The target was a transglycosylase SLT domain-containing protein from unclassified Caudoviricetes, or possibly one domain of it: MPQQPAPTLPPIASPESNPDAHRPLAWGGYLERLPLFRNRPGSAEKFKARVWWIADTLTKYQGRLFDANDLMACMSFESAGTFDSKTKNPKSSATGLIQFMLTTARDVLKIDHSKLAKMTPEDQLNEVYKYFKWVIDTFGPVSGTADTYMAIFRPATVGKPSETPLFIKGTDAYAVNTGLDVNKDGRILKAEAASKIIERLALGLRPENIG

The starting design was a 94-residue minibinder: MSEEEKEREELKEELKELYMDVRMLVDYVEANEDEFSEEEIREIKEVDEENLSGEGTQFILALLKSPNPSIEDLKKAIKILKIVRKVHMKIVNR

Backbone model:
């Protein structure tokens, strides 16, 4: 297959001219009601169209489904339901829709990390796309709810079994992630971490939230 | 799979895990510099600059994306990252 150049997000003119704005997304109806989007006409439609563009493009790129709904669930979880490009983690540099770390911005995205919080959510999706493409290129195909989250949380585990341990008690990585140890056994398994996104996805697909 | 191919795959997996661990530690210290003494920060900056300067980071990133990295390069990258991790872990866990 000939290699395609890396695509950029297309310009999106208006809601009525963008057919992707009509495909339902997990959390899509909820998103439209958030003041951050409702107070900026056209922004929700642009955001959803760009999420679909990312999913369609990466699906074609990797030859396996990259599900837009999984991405929405991850962004809902990472942003604590705000979908705010400014969402900050108080214990790290993590910022925005998928909690971009300083090292990610510097090494992968090649931007000043401080620029992330200055973007609109729909513009920050450009960086979300670059990040997932980098994960696919480096760690392998990203398909399924668990691996969509692993691409954000622990990319080295993409494609590994659900019982893969992510962190073990007594390690530095475990100490900063103890809240994910659901059964309190001193290990955090891939399935335990992924269960948070599976739950978030189910909520986003409810009639009051989908759209 | 030959013994060499098996070793290469094992080292590639080790490198991926180690790189992600080191990134987490580097990010944690940079986000929390006020929790560390000036001497601790100086020690971290020295090991990071010596090992993870632009050239060192680009070497590791290129190796992670390589379809057929040499075993020599994989071992070199792993050694570099273990040095960085050791210094960060010492200071973070003090």
């Amino acid at each position: 297959m000939p290699q395609q150049p890396a695509p950029t997000l297309p310009p999106i003119a208006s809601p009525e001219s963008n057919p992707d704005a009509h495909r339902p997304l997990a959390w899509g109806g909820y998103l439209e009601r958030l003041p951050l989007f409702r107070n900026r006409p056209g922004s929700a439609e642009k955001f959803k169209a760009r999420v679909w563009w990312i999913a369609d493009t990466l699906t074609k790129y990797q030859g396996r489904l990259f599900d837009a709904n999984d991405l929405m669930a991850c962004m809902s979880f990472e942003s604590a339901g705000t979908f705010d490009s400014k969402t900050k983690n108080p214990k790290s540099s993590a910022t925005g829709l998928i909690q971009f770390m300083l090292t990610t911005a510097r090494d992968v995205l090649k931007i000043d990390h401080s620029k992330l919080a200055k973007m609109t959510p729909e513009d920050q999706l450009n960086e979300v796309y670059k990040y997932f493409k980098w994960v696919i290129d480096t760690f392998g195909p990203v398909s399924g709810t668990a691996d969509t989250y692993m691409a954000i949380f622990r990319p080295a585990t993409v494609g590994k079994p659900s019982e893969t341990p992510l962190f073990i008690k007594g390690t530095d990585a475990y100490a900063v992630n103890t809240g994910l140890d659901v059964n309190k056994d001193g290990r955090i398994l891939k399935a335990e971490a992924a269960s948070k996104i599976i739950e978030r996805l189910a909520l986003g697909l409810r009639p009051e939230n989908i759209g | 799979m030959s013994e060499e191919e098996k070793e290469r795959e094992e080292l590639k997996e080790e490198l991926k895990e180690l790189y992600m661990d080191v990134r987490m530690l580097v990010d944690y210290v940079e986000a929390n510099e006020d929790e560390f003494s000036e001497e601790e920060i100086r020690e971290i900056k020295e090991v990071d600059e010596e090992n993870l300067s632009g050239e060192g980071t680009q070497f590791i990133l290129a190796l992670l994306k390589s379809p057929n990295p040499s075993i020599e390069d994989l071992k070199k990258a792993i050694k570099i990252l273990k040095i960085v991790r050791k210094v960060h872990m010492k200071i973070v866990n003090r």

All structures and outcomes here were computed rather than measured, so each statement about binding is a prediction from a modelled interface.

The site spanned several helices and loops of the target. It offered nonpolar surface at Met101, Leu102, Trp134, Phe139 and Pro155, positive charge at Arg154 and Lys160, and hydrogen-bonding groups along the loop from Lys91 to Ser93.

Helix 1 of the binder made most of the starting contacts. Its Glu13, Glu17 and Asp21 formed salt bridges with the positive patch, its Tyr19 lay against target Trp134, and its Met20 met target Phe139 and Pro155. Farther along, its Asp27 and Asn32 hydrogen-bonded to the loop. From binder helix 3, Thr57 and Leu61 rested on target Asp107, while Met89 of helix 4 touched target Asp172. Each new design was made from the best one so far, the incumbent, and compared with it.

Once p.Glu7Leu/p.Arg23Met was introduced, the design became a tighter binder in the prediction. Position 7, in binder helix 1, had no stable target contact as either residue. Binder Arg23 had hydrogen-bonded to and packed against target Thr103 and Thr104, whereas Met23 kept only the packing on Thr103. A flexible nonpolar chain may suit the threonine's methyl group, but the two edits came together and neither could take the credit alone. Both were carried forward.

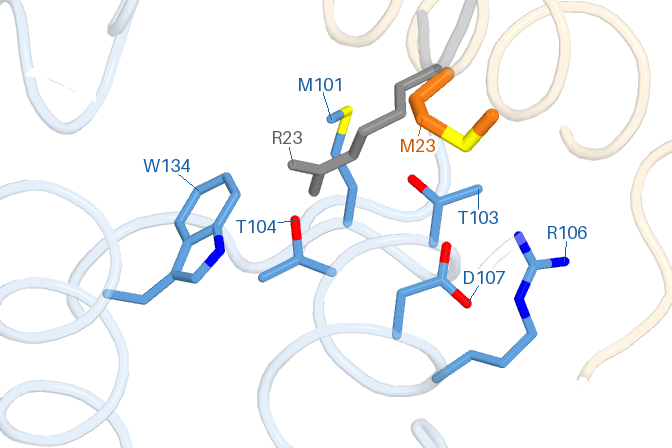
Binder p.Arg23Met, with the old side chain in gray, the new one in orange, and target residues including Thr103 and Thr104 in blue. In every panel, a dashed line is a polar contact in that particular model; the description keeps to bonds found in a majority of the models.

With p.Lys65Ala in the binder, the design was predicted to be on par with the incumbent. Lys65, in helix 3, had only grazed target Trp134, Asp137 and Thr138, and alanine made no lasting contact. Binder Glu30 also lost its packing against target Leu102. These contacts seemed to contribute little, and the incumbent stayed.

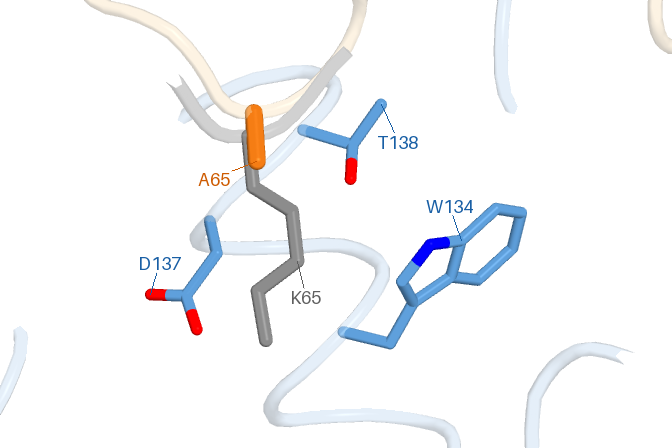
Binder p.Lys65Ala with target Trp134, Asp137 and Thr138.

The modelled effect of p.Val26Ala/p.Ala31Glu on binding was a large impairment. In helix 1, Val26 had packed against target Thr103 and Ala31 against target Ser92. The variant could not be placed reliably on the target, so its contacts were unknown. Trimming the valine may have removed useful packing, or the longer, charged glutamate may have crowded the loop. Neither edit was kept.

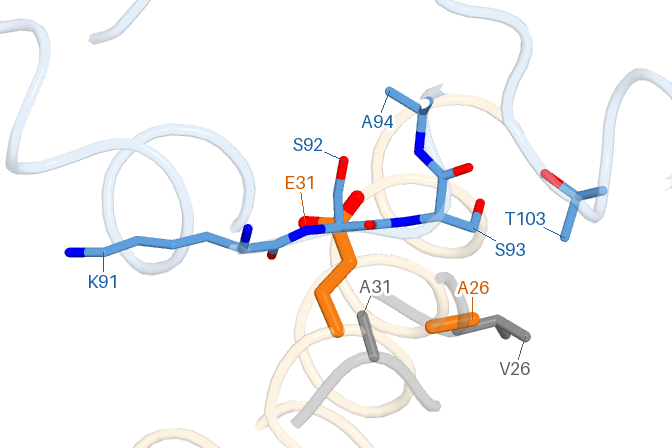
Binder p.Val26Ala/p.Ala31Glu laid onto the earlier design's pose, with target Lys91, Ser92, Ser93 and Thr103.

Relative to the incumbent, p.Leu25Ile/p.Leu64Tyr was predicted to be highly detrimental to binding. Binder Leu25 had brushed target Asp172 and Val176, and binder Leu64 had only just reached target Thr138. Such light contacts did not explain why the variant lacked a dependable binding pose. Isoleucine branches close to the backbone and tyrosine adds bulk, so either might have disturbed the binder's own helical packing. Both leucines stayed.

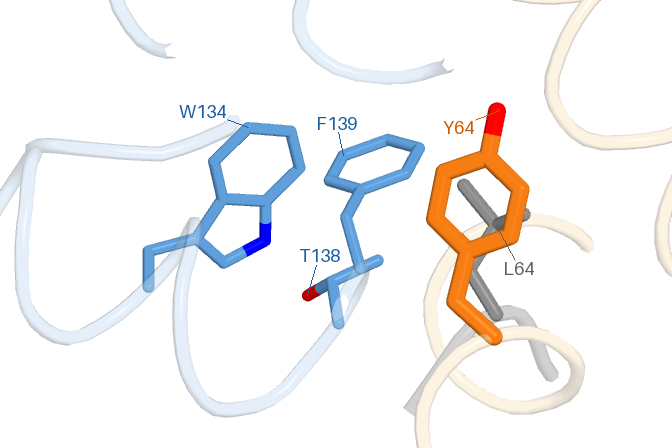
Binder p.Leu64Tyr with target Trp134, Thr138 and Phe139.

For the p.Met23Leu/p.Leu61Ile variant, binding was expected to fall sharply relative to the incumbent. Binder Met23 had rested on target Thr103 and binder Leu61 on target Asp107, but no trustworthy arrangement emerged for their replacements. Both edits preserved nonpolar character, which suggested that shape mattered at one position or both. The pair was dropped.

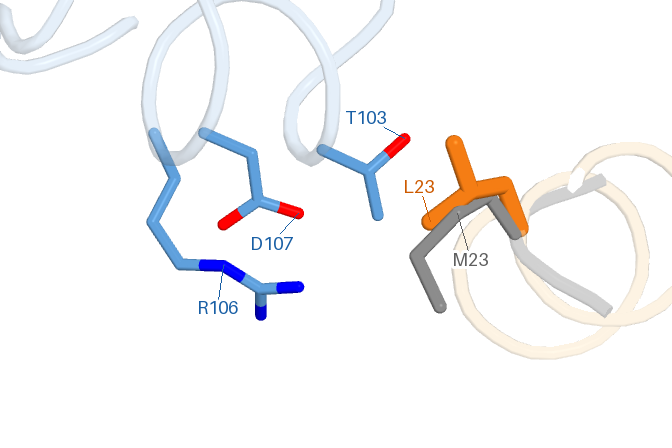
Binder p.Met23Leu with target Thr103, Arg106 and Asp107.

In the computation, p.Met24Val/p.Asp27Ser appeared to compromise binding. Binder Met24 lay against target Val176 in the incumbent, whereas Val24 met target Met101. Binder Asp27 had hydrogen-bonded to the backbone of target Ser93 and Leu102 and to the Ser93 side chain. Ser27 still touched Met101 but exchanged that network for a hydrogen bond to target Thr103. A short hydroxyl group probably could not bridge donors as the carboxylate had, although the valine may have shared the blame. The incumbent was retained.

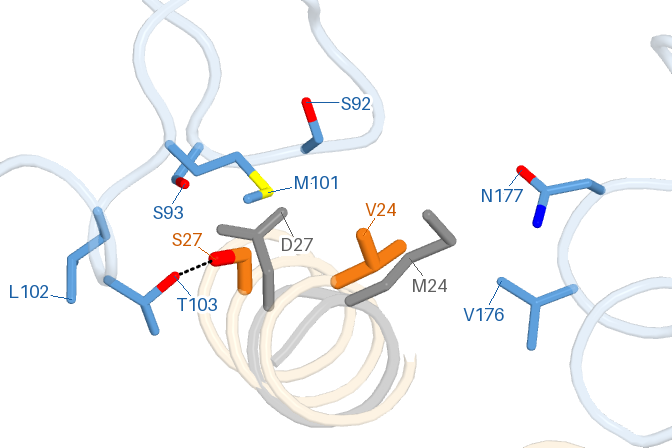
Binder p.Met24Val/p.Asp27Ser with target Ser93, Met101, Leu102, Thr103 and Val176.

Once p.Tyr28Phe was introduced, the design was predicted to bind neither more tightly nor more weakly. Tyr28, in helix 1, had leaned on target Val176. Phenylalanine, the same ring without the hydroxyl, held no consistent contact, while binder Met24 gained packing against target Met101. The loss and gain may have cancelled, or both may have been minor. Tyr28 stayed.

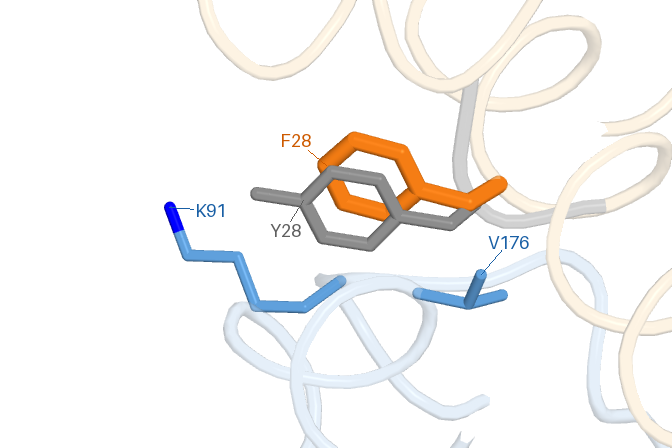
Binder p.Tyr28Phe with target Lys91 and Val176.

With p.Leu61Tyr in place, the design was expected to be a far poorer binder than the incumbent. Leu61 had packed from helix 3 against target Asp107, and the tyrosine variant found no convincing position on the target. This single edit showed that position 61 was sensitive, plausibly because a large, rigid ring did not fit the space leucine occupied. The earlier design containing Ile61 was consistent with a demand for leucine's shape, and Leu61 was kept.

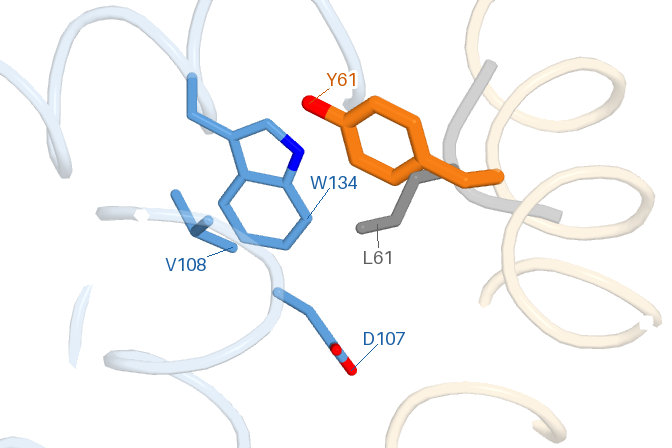
Binder p.Leu61Tyr with target Asp107, Val108 and Trp134.

The modelled effect of p.Glu17Phe on binding was a large improvement. In the incumbent, Glu17 of helix 1 had formed a salt bridge with target Lys160. Phe17 gave up that bridge and packed against target Ala156, Thr157 and Lys160. Methyl groups and the hydrocarbon stem of a lysine can make a good seat for an aromatic ring, and covering them was probably worth more than an ion pair competing with water. This design became the incumbent.

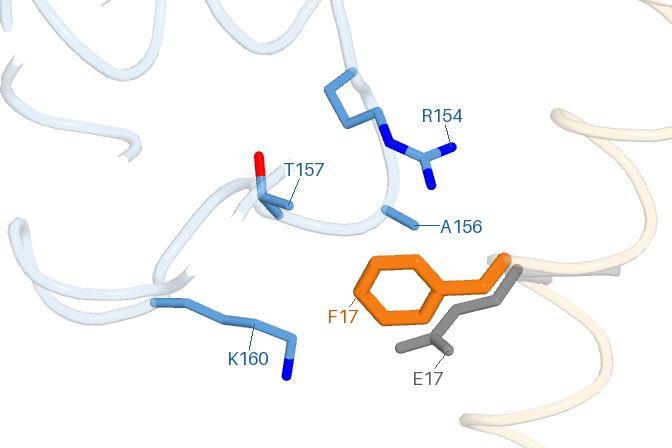
Binder p.Glu17Phe with target Arg154, Ala156, Thr157 and Lys160.

Relative to that incumbent, p.Glu13Asp/p.Leu64Met was predicted to be beneficial for binding. Binder Asp13 preserved the salt bridge to target Lys160 with a shorter side chain. In helix 3, Leu64 had by now settled against target Thr138, and Met64 reached both Thr138 and Phe139. Binder Lys16 also gained a hydrogen bond to the Thr138 backbone. Methionine's flexibility and its sulfur often suit an aromatic neighbour, though the contributions of the two edits were not separated. Both were carried forward.

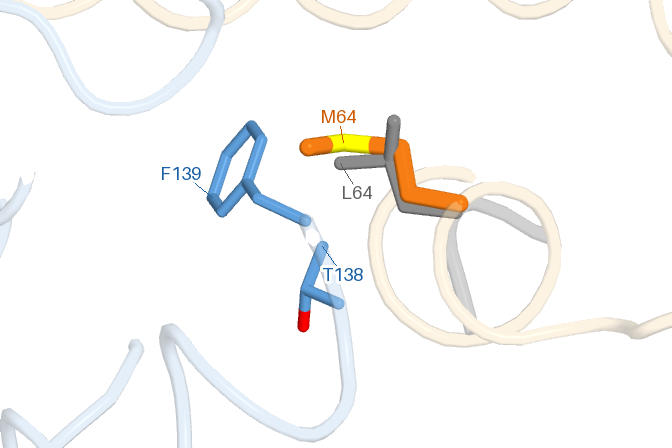
Binder p.Leu64Met with target Thr138 and Phe139.

For the p.Gln58Ser/p.Met64Lys variant, binding was expected to drop far below that of the incumbent. Binder Gln58 had hydrogen-bonded to target Lys110, and Met64 had covered target Thr138 and Phe139. The new complex was too uncertain to yield contacts. Serine may have been too short to reach its partner, and lysine may have brought an unpaired charge against nonpolar surface. Both edits were discarded.

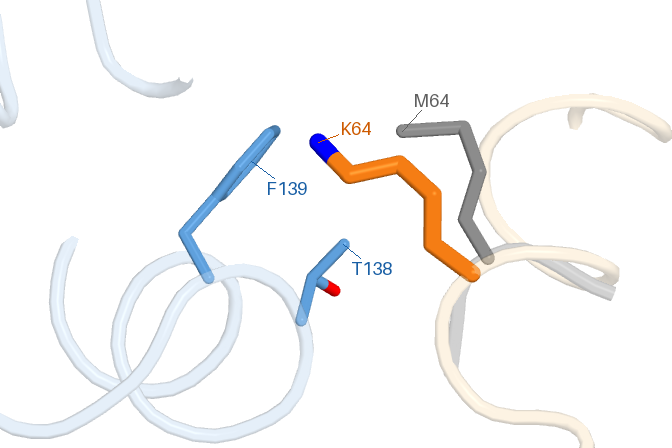
Binder p.Met64Lys laid onto the earlier design's pose, with target Thr138 and Phe139.

In the computation, p.Tyr19Asp appeared to compromise binding severely. Tyr19 of helix 1 had packed against target Trp134, and with aspartate there the binder had no reliable placement. A small, charged group is costly to strip of water and offers an indole ring little surface, so the loss of aromatic packing was a reasonable explanation. Tyr19 remained.

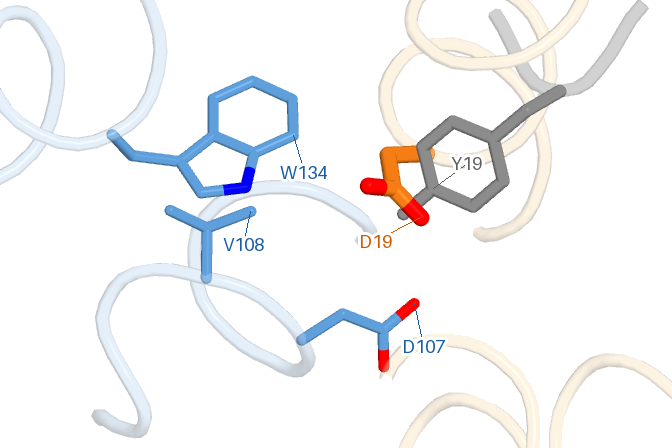
Binder p.Tyr19Asp laid onto the earlier design's pose, with target Asp107, Val108 and Trp134.

Once p.Asp13Tyr was introduced, the design became a weaker binder in the prediction. Binder Tyr13 lay against target Lys160 in place of the salt bridge, and binder Phe17 lost its contact with Lys160 while gaining one with target Arg154. The exchange of an acid for a ring had helped at position 17 but did not help one helical turn away, perhaps because Lys160 was best served by one charged partner and one nonpolar partner. Asp13 was retained.

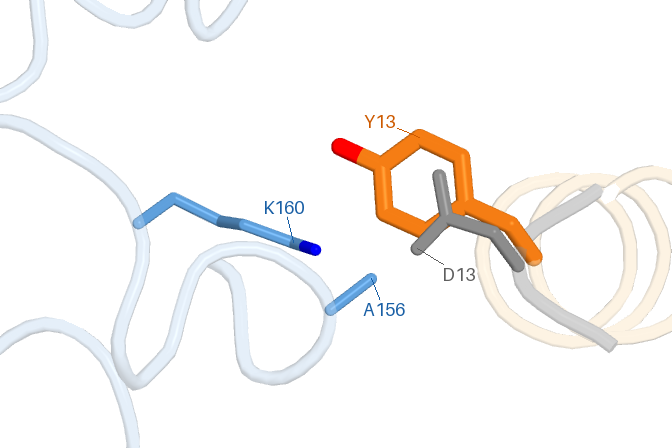
Binder p.Asp13Tyr with target Ala156 and Lys160.

With p.Asp13Ala/p.Met23Leu in the binder, predicted binding was far poorer than the incumbent's. Ala13 lost the salt bridge to target Lys160 and made no stable contact in its place. Leu23 still touched target Thr103, but binder Tyr19 lost its packing on target Trp134. Both designs containing Leu23 had thus fared very badly, which cast suspicion on it, although each carried another plausible cause. The incumbent stayed.

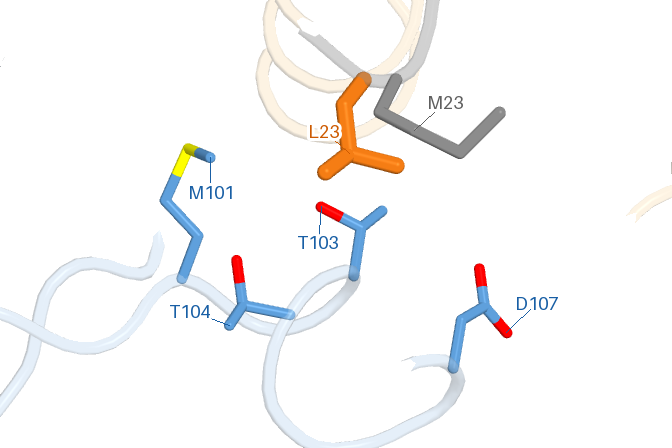
Binder p.Met23Leu with target Met101, Thr103, Thr104 and Asp107.

The modelled effect of p.Thr57Ile on binding was a probable wash. Threonine and isoleucine both packed from helix 3 against target Asp107. They share a branch next to the backbone, so the result suggested that the hydroxyl was dispensable and that extra nonpolar bulk added little. The edit was not carried forward.

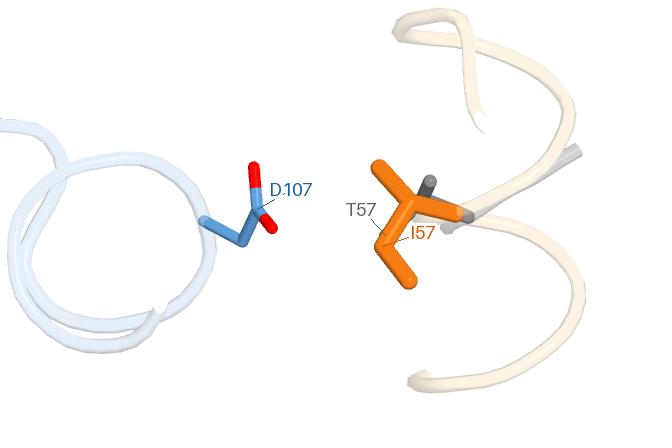
Binder p.Thr57Ile with target Asp107.

Relative to the incumbent, p.Glu10Arg was predicted to be neutral for binding. Neither residue at this helix 1 position made a persistent target contact, which probably explained why even a charge reversal was tolerated. Glu10 stayed.

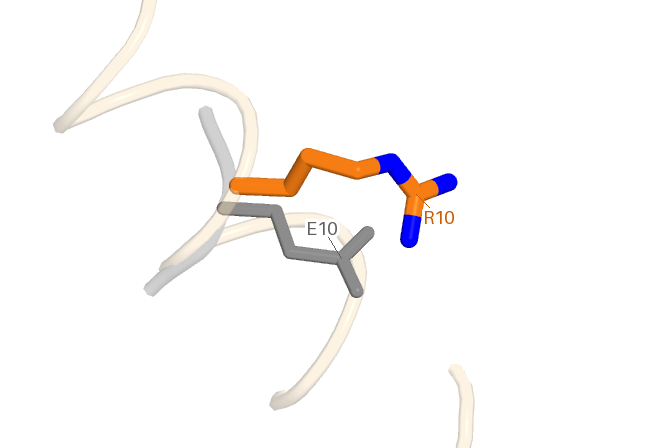
Binder p.Glu10Arg, with no target residue close enough to be drawn.

The best design overall carried p.Glu7Leu/p.Glu13Asp/p.Glu17Phe/p.Arg23Met/p.Leu64Met. Its interface was modelled with confidence, and it was predicted to bind far better than the starting design.

Its sequence was: MSEEEKLREELKDELKFLYMDVMMLVDYVEANEDEFSEEEIREIKEVDEENLSGEGTQFILALMKSPNPSIEDLKKAIKILKIVRKVHMKIVNR

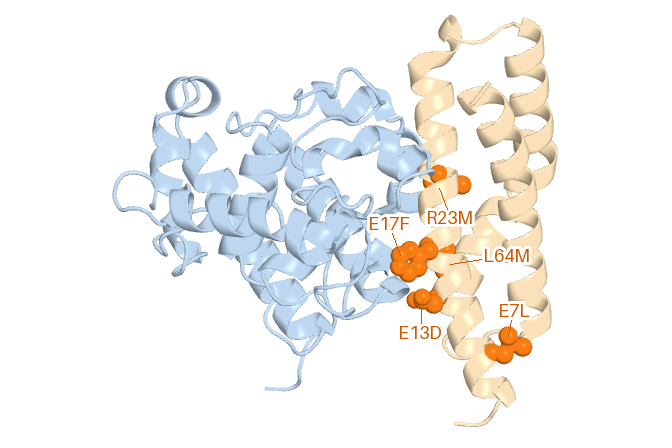
The whole final complex, with the target in pale blue, the binder in pale orange, and side chains that differ from the start as orange spheres.

The predictions favored a binder that combined well-fitted nonpolar side chains with a few polar anchors. On helix 1, the clearest evidence supported an aromatic ring at position 17 against target Ala156, Thr157 and Lys160, tyrosine at 19 against target Trp134, and an acid at 13 to pair with Lys160. Paired edits gave less direct support to methionine at 23 and valine at 26 over target Thr103, aspartate at 27 for the hydrogen bonds to target Ser93 and Leu102, and a small residue at 31 beside target Ser92. On helix 3, the predictions favored leucine at 61 against target Asp107 and Trp134 and, again from paired edits, methionine at 64 over target Thr138 and Phe139 and glutamine at 58 near target Lys110.

The binder changes to avoid, by these predictions, were aspartate at 19 and tyrosine at 13 or 61. Leucine at 23, isoleucine at 25 or 61, glutamate at 31, and lysine or tyrosine at 64 were suspect but never isolated. The edits tried at binder positions 10, 28, 57 and 65 made little predicted difference.